# Fitting a nanobody to a helix and loop of a DksA-type protein

How does a binder cover greasy side chains without stranding the charges beside them? That is the problem posed by this site on a DksA C4-type domain-containing protein from Bacillaceae, where a helix and the following loop mix leucine, isoleucine and valine with arginine, lysine and glutamate. All structures and outcomes here come from computer modelling, with nothing measured at the bench.

Target sequence: MYESIRHELLVMRDELKQSLYRNTASTNPQVRQYIQDDLDDVERALLKLEIGVFGVDESTGAQIPYHKLSALPTARTEEEIMYH

Starting nanobody: EVQLQASGGGFVQPGGSLRLSCAASGYTISYFNMGWFRQAPGKEREFVSAISSSSGGTTYYADSVKGRFTISRDNSKNTVYLQMNSLRAEDTATYYCAPGVGIRSAARVEAYKYWGQGTQVTVSS

Co-folded model of the target and the binder:
Amino acid sequence: MYESIRHELLVMRDELKQSLYRNTASTNPQVRQYIQDDLDDVERALLKLEIGVFGVDESTGAQIPYHKLSALPTARTEEEIMYH
Amino acid sequence: EVQLQASGGGFVQPGGSLRLSCAASGYTISYFNMGWFRQAPGKEREFVSAISSSSGGTTYYADSVKGRFTISRDNSKNTVYLQMNSLRAEDTATYYCAPGVGIRSAARVEAYKYWGQGTQVTVSS
Repeated sequence: MYESIRHELLVMRDELKQSLYRNTASTNPQVRQYIQDDLDDVERALLKLEIGVFGVDESTGAQIPYHKLSALPTARTEEEIMYH
Repeated sequence: EVQLQASGGGFVQPGGSLRLSCAASGYTISYFNMGWFRQAPGKEREFVSAISSSSGGTTYYADSVKGRFTISRDNSKNTVYLQMNSLRAEDTATYYCAPGVGIRSAARVEAYKYWGQGTQVTVSS
């Protein structure tokens, strides 16, 4: 059901990992932390897919609609997603 | 790949104690609520205890185990524990740990979808 989203997340993960490698000792530590935070968000979303809890609003327990998840697959709540 | 291994079960006399461990690999346990569940033969899996993903780690207990069991989390070892004291014959079951999400769902078995192998606890004289 979430195959397209999973593929997108895998691509994002690989790009973020590459960005960390390119931004080693010569990069501002705060920029590296931003990249790491984004990677953590993507990794968490991939883990949710693996353990079967992807798309669940963490505040309400309700299922987030697919079109909102496809727009922001790392979202933890529906409220984080600003449009229909 | 996510792996969860519950361990520490065994044979114990009534009134005894056991400490269960749930070691996780493939993810950081602080991302998720971690729950303990148990299933006796011929019965449905039931909630025992859970600890929320928040840094404060709100704890939840089934009424039947309150005051006897204590859940804890050690993020440095990526492990959640269940200290079981004053064990009774009714505590005999296979115990499972599982990750979940949601503030209001930590104590609900329906919120947990990924189950590893359990560890057997047998309380008998």

Numbering runs sequentially along each chain, not by an antibody scheme. Residues belong to the nanobody unless marked as the target's.

At the start, Tyr27, Tyr31 and Phe32 of the CDR1 loop lie against the target helix, around its Leu47. Framework Val2 joins Phe32 and the CDR3 residues Pro99 and Tyr114 around target Ile51. Further CDR3 residues, Val101, Ile103 and Lys113, meet the target loop.

Each step is built on and compared with the reference, the best design so far. Replacements carry forward only when their variant becomes the reference.

## 1. What does p.Tyr27Ala + p.Val101Gln do?

The pair scores far below the reference. Tyr27 rests on target Leu47 and Val101 on target Val53, Val56 and Glu58, but the variant cannot be placed reliably. Alanine removes a ring and glutamine brings a polar amide to a largely greasy patch, so either could be responsible.

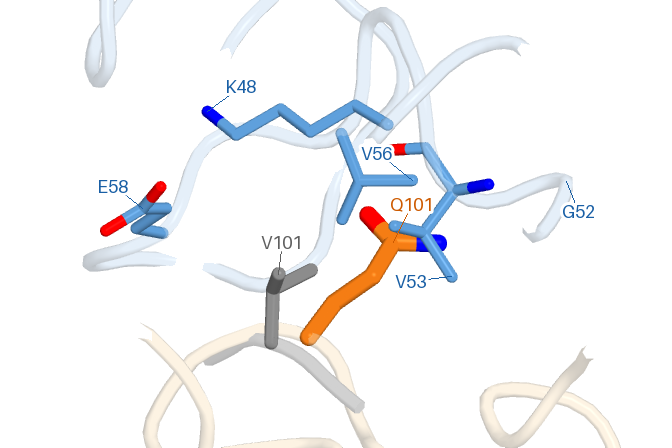
p.Val101Gln, overlaid on the earlier pose, near target Val53, Val56 and Glu58, with the old side chain gray, the new one orange and target residues blue. Only one of the repeated predictions is pictured each time, with dashes for its possible hydrogen bonds; the discussion ignores those that don't recur across predictions.

## 2. How does p.Tyr31Leu + p.Tyr114Asn fare?

By the model, this variant is much less likely to bind. Tyr31 lies against target Arg44 and Leu47, and Tyr114 against target Ile51. With both rings gone, no dependable pose emerges. Lost nonpolar cover is a plausible cause, though the replacements cannot be judged separately.

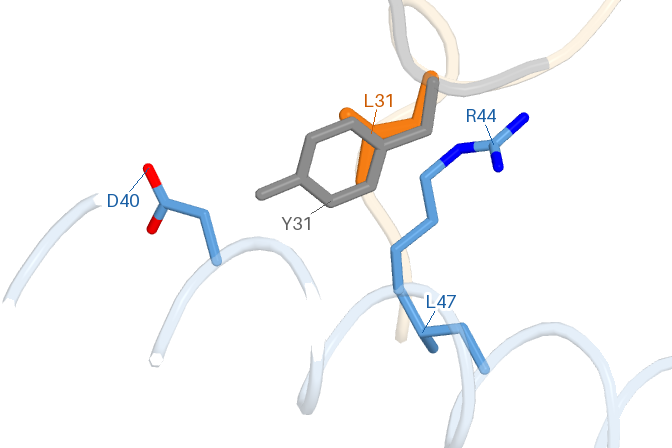
p.Tyr31Leu beside target Asp40, Arg44 and Leu47.

## 3. What follows from p.Pro99Ile?

It is predicted to be severely damaging. Pro99 touches target Ile51, and with isoleucine the docking becomes uncertain. Since isoleucine is also nonpolar, the inference is that proline's compact shape, or its restraint on the CDR3 backbone, matters more than greasiness.

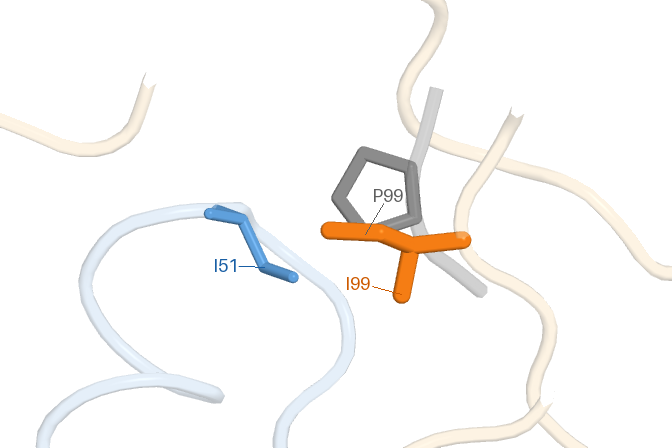
p.Pro99Ile beside target Ile51.

## 4. What is the effect of p.Phe32Trp?

The variant scores far below the reference. Phe32 nestles among target Arg44, Leu47, Lys48 and Ile51, whereas the tryptophan version has no trustworthy placement. The larger double ring probably overfills a space that suits phenylalanine.

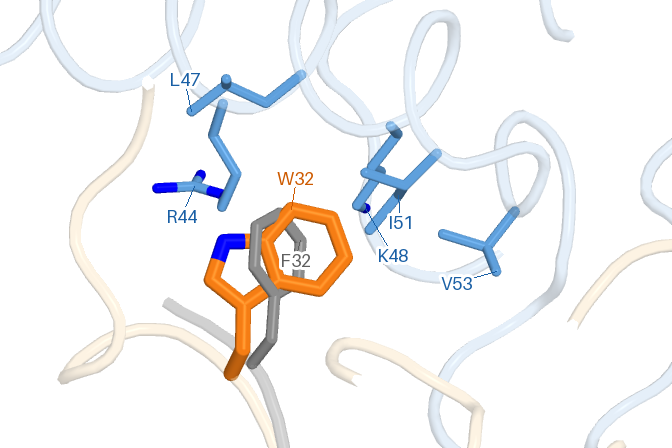
p.Phe32Trp, overlaid on the earlier pose, among target Arg44, Leu47, Lys48 and Ile51.

## 5. How does p.Gly26Ala compare?

It is less likely to bind, by the model, though the drop is smaller than the preceding ones. Gly26 in CDR1 grazes target Leu47. Alanine makes no consistent contact, and Phe32 loses target Arg44. Glycine permits backbone angles that other residues resist, so the added methyl may shift the loop.

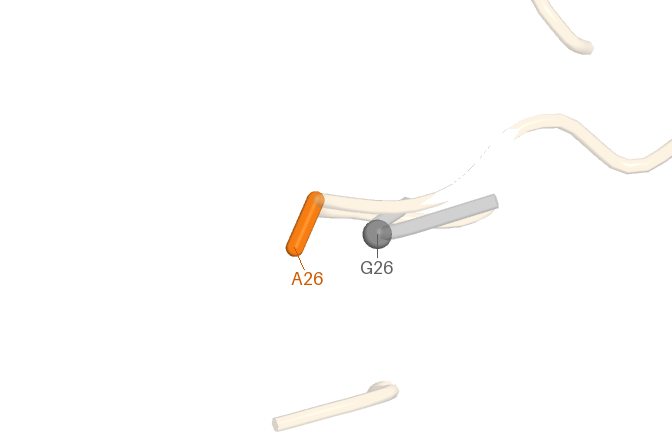
p.Gly26Ala, with no target residue near enough to draw.

## 6. What happens with p.Ile103Glu + p.Tyr114His?

The pair is predicted to be advantageous and becomes the reference. Glu103 keeps isoleucine's backbone-to-backbone hydrogen bond with target Glu58, a bond that needs no particular side chain. His114 sets a smaller ring against target Ile51, and Val101 gains contact with target Lys48. The nanobody may settle slightly differently, but neither replacement can be credited alone.

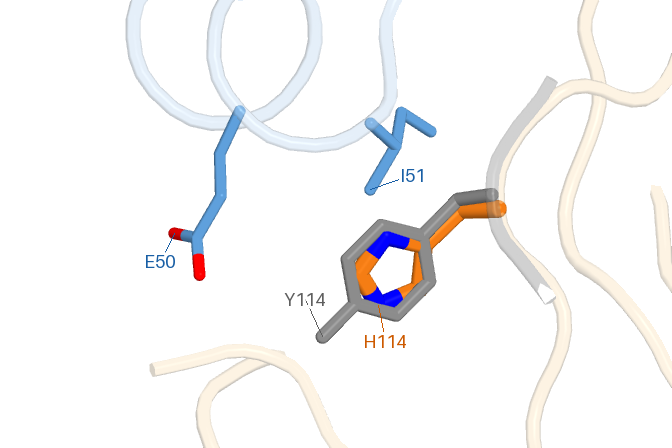
p.Tyr114His beside target Glu50 and Ile51.

## 7. What does p.Lys113Tyr + p.His114Met bring?

This variant scores far below the new reference. Lys113 lies over target Gly52 and His114 against target Ile51, but after the replacements the model finds no convincing arrangement. Tyrosine may crowd the start of the target loop, or flexible methionine may substitute poorly for a flat ring.

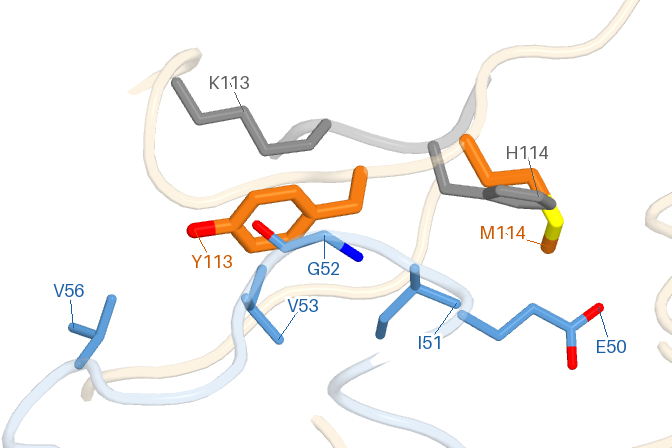
p.Lys113Tyr + p.His114Met, overlaid on the earlier pose, near target Glu50, Ile51 and Gly52.

## 8. How does p.Ala111Lys turn out?

The model rates it much less likely to bind. Ala111 in CDR3 only brushes target Val53, yet lysine leaves the pose unresolved. A long, charged side chain may not fit here or may disturb CDR3 itself; so faint a contact cannot settle which.

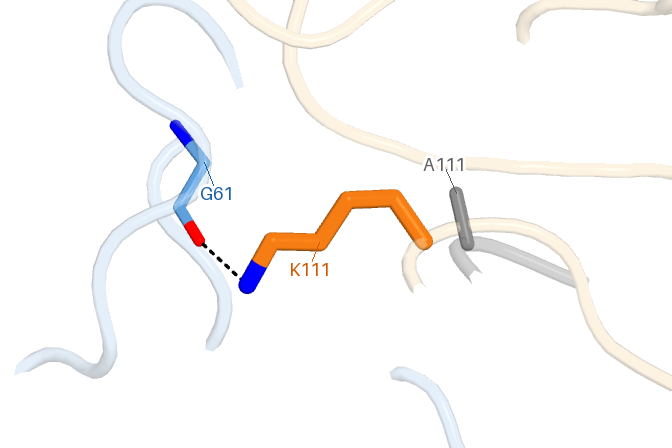
p.Ala111Lys near target Gly61.

## 9. What comes of p.Phe32Pro + p.Arg104Leu?

The combination is predicted to be heavily damaging. Pro32 holds none of phenylalanine's helix contacts consistently, and Tyr31 loses a backbone hydrogen bond that the reference makes to target Arg44. In CDR3, Leu104 skims target Ser59 and Thr60 just as arginine does. The contacts point toward the missing ring and a distorted CDR1, without isolating that cause.

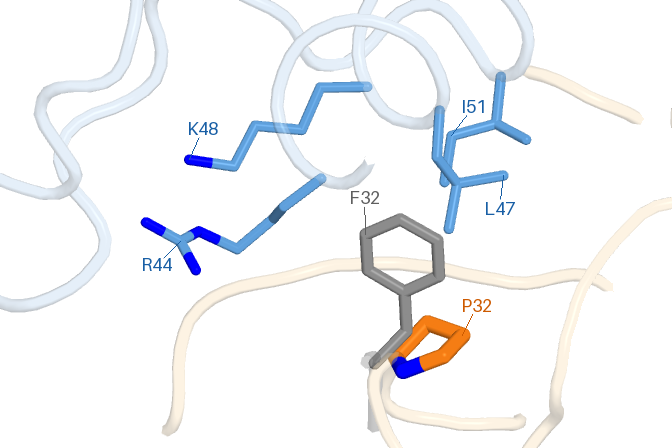
p.Phe32Pro beside target Arg44, Leu47, Lys48 and Ile51.

## 10. Where does p.Tyr31Gln + p.Pro99Arg lead?

It scores far below the reference, and the nanobody docks differently. Position 31 leaves target Arg44 and Leu47, with glutamine touching target Glu8 and hydrogen-bonding to the backbone of target Ser70. Position 99 trades target Ile51 for a salt bridge with target Glu15. These polar contacts belong to a poorly rated pose and are no evidence of a better fit.

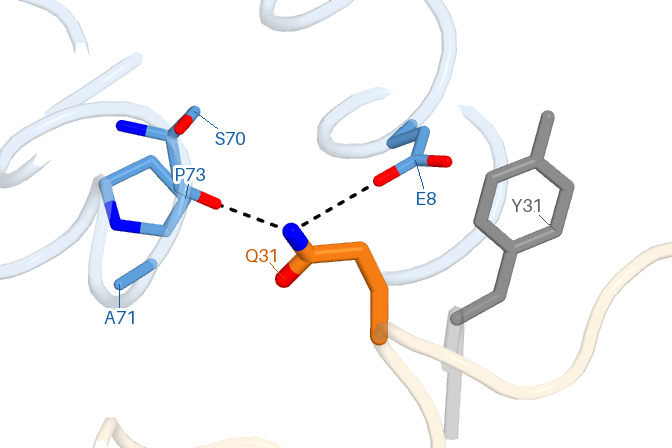
p.Tyr31Gln near target Glu8 and Ser70, with the old binder overlaid on the new pose.

## 11. What does p.Tyr31Asp + p.Ala106Ile do?

By the model, this variant is more likely to bind, and it becomes the reference. Asp31 keeps the backbone hydrogen bond to target Arg44 but gives up tyrosine's packing against that residue and target Leu47. Position 106 in CDR3 has no lasting target contact before or after. Val101 gains target Val56 and loses target Lys48, while Glu103 loses its bond to target Glu58. These contacts do not explain the gain, and either replacement could contribute.

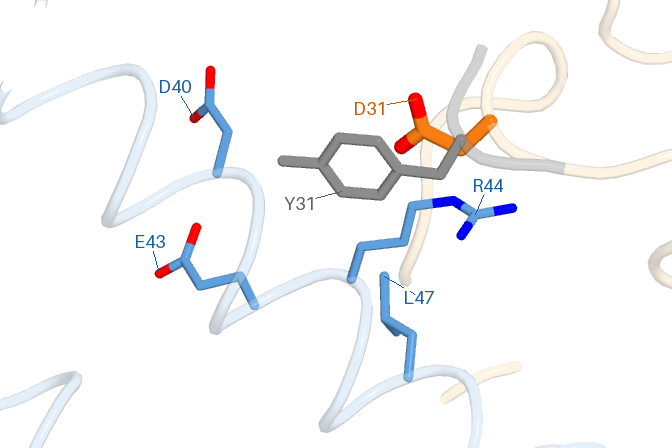
p.Tyr31Asp near target Asp40, Glu43, Arg44 and Leu47.

## 12. How does p.Tyr27Gln + p.His114Asp fare?

It is predicted to be severely damaging. The rings that meet target Leu47 and Ile51 both give way to polar groups, and no reliable complex forms in the model. Aspartate could also be repelled by nearby target Glu50, though its share of the loss is unknown.

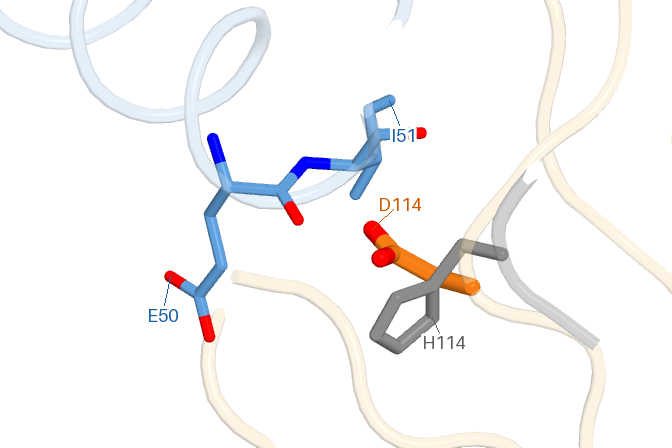
p.His114Asp, overlaid on the earlier pose, beside target Glu50 and Ile51.

## 13. What is the effect of p.Val101Leu + p.His114Tyr?

The pair scores far below the reference. Leu101 keeps valine's contacts with target Val53, Val56 and Glu58, and the restored Tyr114 still meets target Ile51. Phe32, however, gains target Val53 and loses target Arg44, hinting at a shift in how the nanobody sits.

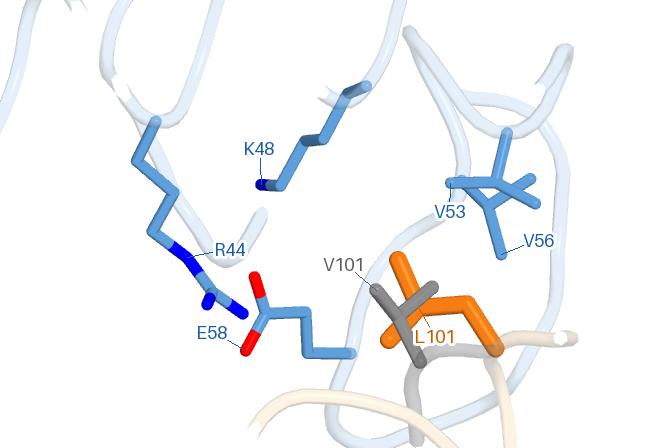
p.Val101Leu among target Val53, Val56 and Glu58.

## 14. What about p.Val101Leu alone?

It too is much less likely to bind, by the model, so this replacement suffices for a large loss without Tyr114. Leucine keeps target Val53 and Glu58 but exchanges target Val56 for Lys48. Valine is shorter and branches nearer the backbone, which probably fits the junction of helix and loop better.

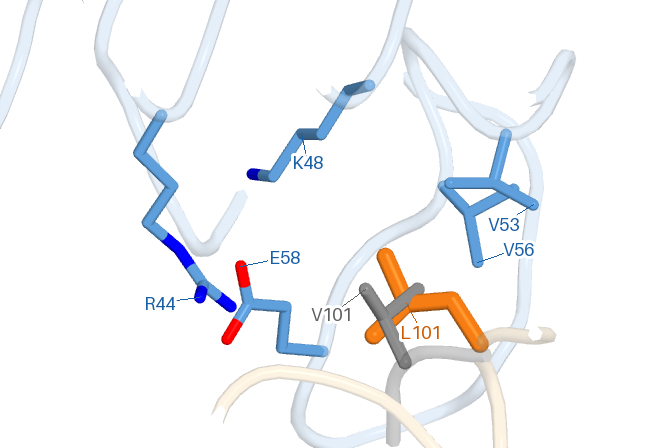
p.Val101Leu near target Lys48, Val53, Val56 and Glu58.

## 15. What follows from p.Gly26Asn + p.Gly102Asn?

The predicted damage is large. Position 26 still only grazes target Leu47. In CDR3, Gly102 lightly touches target Glu58, whereas Asn102 hydrogen-bonds to that residue's backbone and contacts target Gly61. The added contacts do not account for a loss, so the cost may lie in giving up glycine's freedom in either loop.

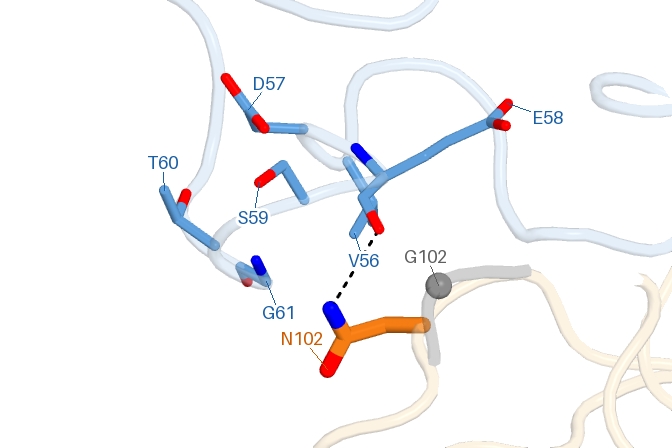
p.Gly102Asn beside target Glu58 and Gly61.

## 16. How does p.Gly26His + p.Tyr27Trp compare?

It scores far below the reference. His26 loses glycine's faint touch on target Leu47, while Trp27 keeps tyrosine's contact there. Asp31 now packs against target Arg44 and Arg104 against target Thr60, to no net benefit. As in steps 5 and 15, losing Gly26 may strain CDR1, although tryptophan's bulk could also matter.

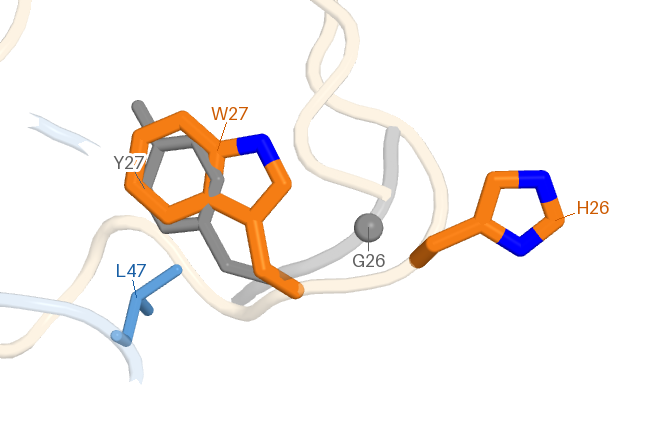
p.Gly26His + p.Tyr27Trp beside target Leu47.

## 17. What happens with p.Phe32Ile + p.Pro99Thr?

The model finds this variant much less likely to bind. Both original residues meet target Ile51, with Phe32 also spanning the adjacent helix face, and without them the placement is uncertain. Branched side chains presumably reproduce neither a flat aromatic ring nor proline's rigidity, consistent with the earlier losses at both positions.

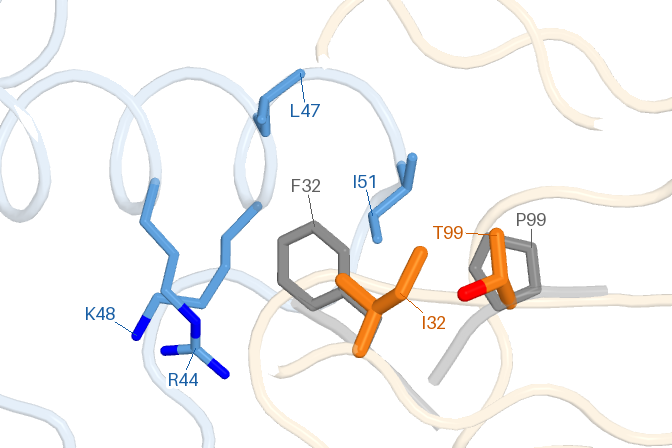
p.Phe32Ile + p.Pro99Thr, overlaid on the earlier pose, near target Arg44, Leu47, Lys48 and Ile51.

## 18. What does p.Asp31Thr do?

It is predicted to be advantageous and becomes the reference. Threonine keeps the backbone hydrogen bond to target Arg44 and adds packing against it. Its methyl group may suit arginine's hydrocarbon stem, and removing a negative charge may help near target Asp40 and Glu43.

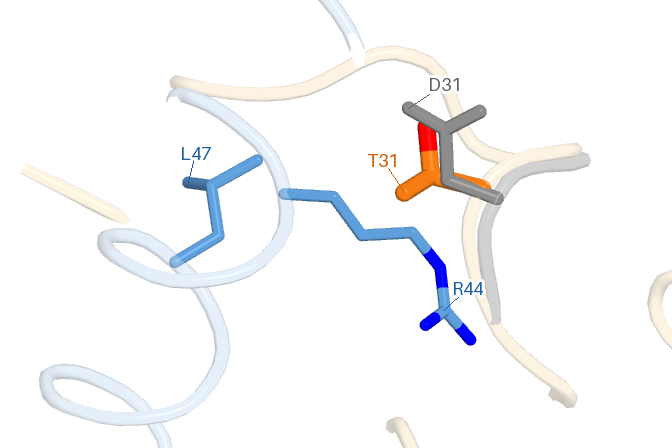
p.Asp31Thr beside target Arg44 and Leu47.

## The resulting design

The best design carries p.Tyr31Thr + p.Ile103Glu + p.Ala106Ile + p.Tyr114His. It scores far above the starting nanobody, and its interface is modelled with confidence.

Final nanobody: EVQLQASGGGFVQPGGSLRLSCAASGYTISTFNMGWFRQAPGKEREFVSAISSSSGGTTYYADSVKGRFTISRDNSKNTVYLQMNSLRAEDTATYYCAPGVGERSIARVEAYKHWGQGTQVTVSS

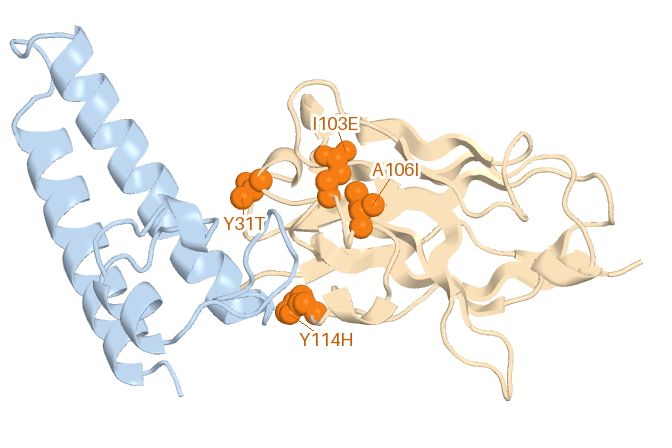
The whole final complex, with the target pale blue, the nanobody pale orange and side chains that differ from the start shown as orange spheres.

## What this target wants from a binder

The predictions favor closely fitted cover for the target helix. Phe32 is central, spanning target Arg44, Leu47, Lys48 and Ile51, with Tyr27 adding a ring against target Leu47. Val2, Pro99 and His114 complete the cover of target Ile51, and the backbone of Val2 hydrogen-bonds to target Glu50. Position 114 has a ring in every reference, though it is never changed alone. At position 31, small, neutral threonine is favored over aspartate beside target Arg44.

At the target loop, the predictions favor short, branched Val101 against target Lys48, Val53, Val56 and Glu58, with Lys113 retained over target Gly52. Glu103 and Ile106 have no demonstrated benefit of their own.

The clearest things to avoid, each unfavorable alone in the model, are extra bulk at Gly26, Phe32, Val101 or Ala111 and the loss of Pro99. Variants that remove the rings at 27 or 114 also fare badly, though always with another change. Added hydrogen bonds or salt bridges do not by themselves signal improvement: the predictions favor preserving the nonpolar fit and loop shapes while adjusting the edges.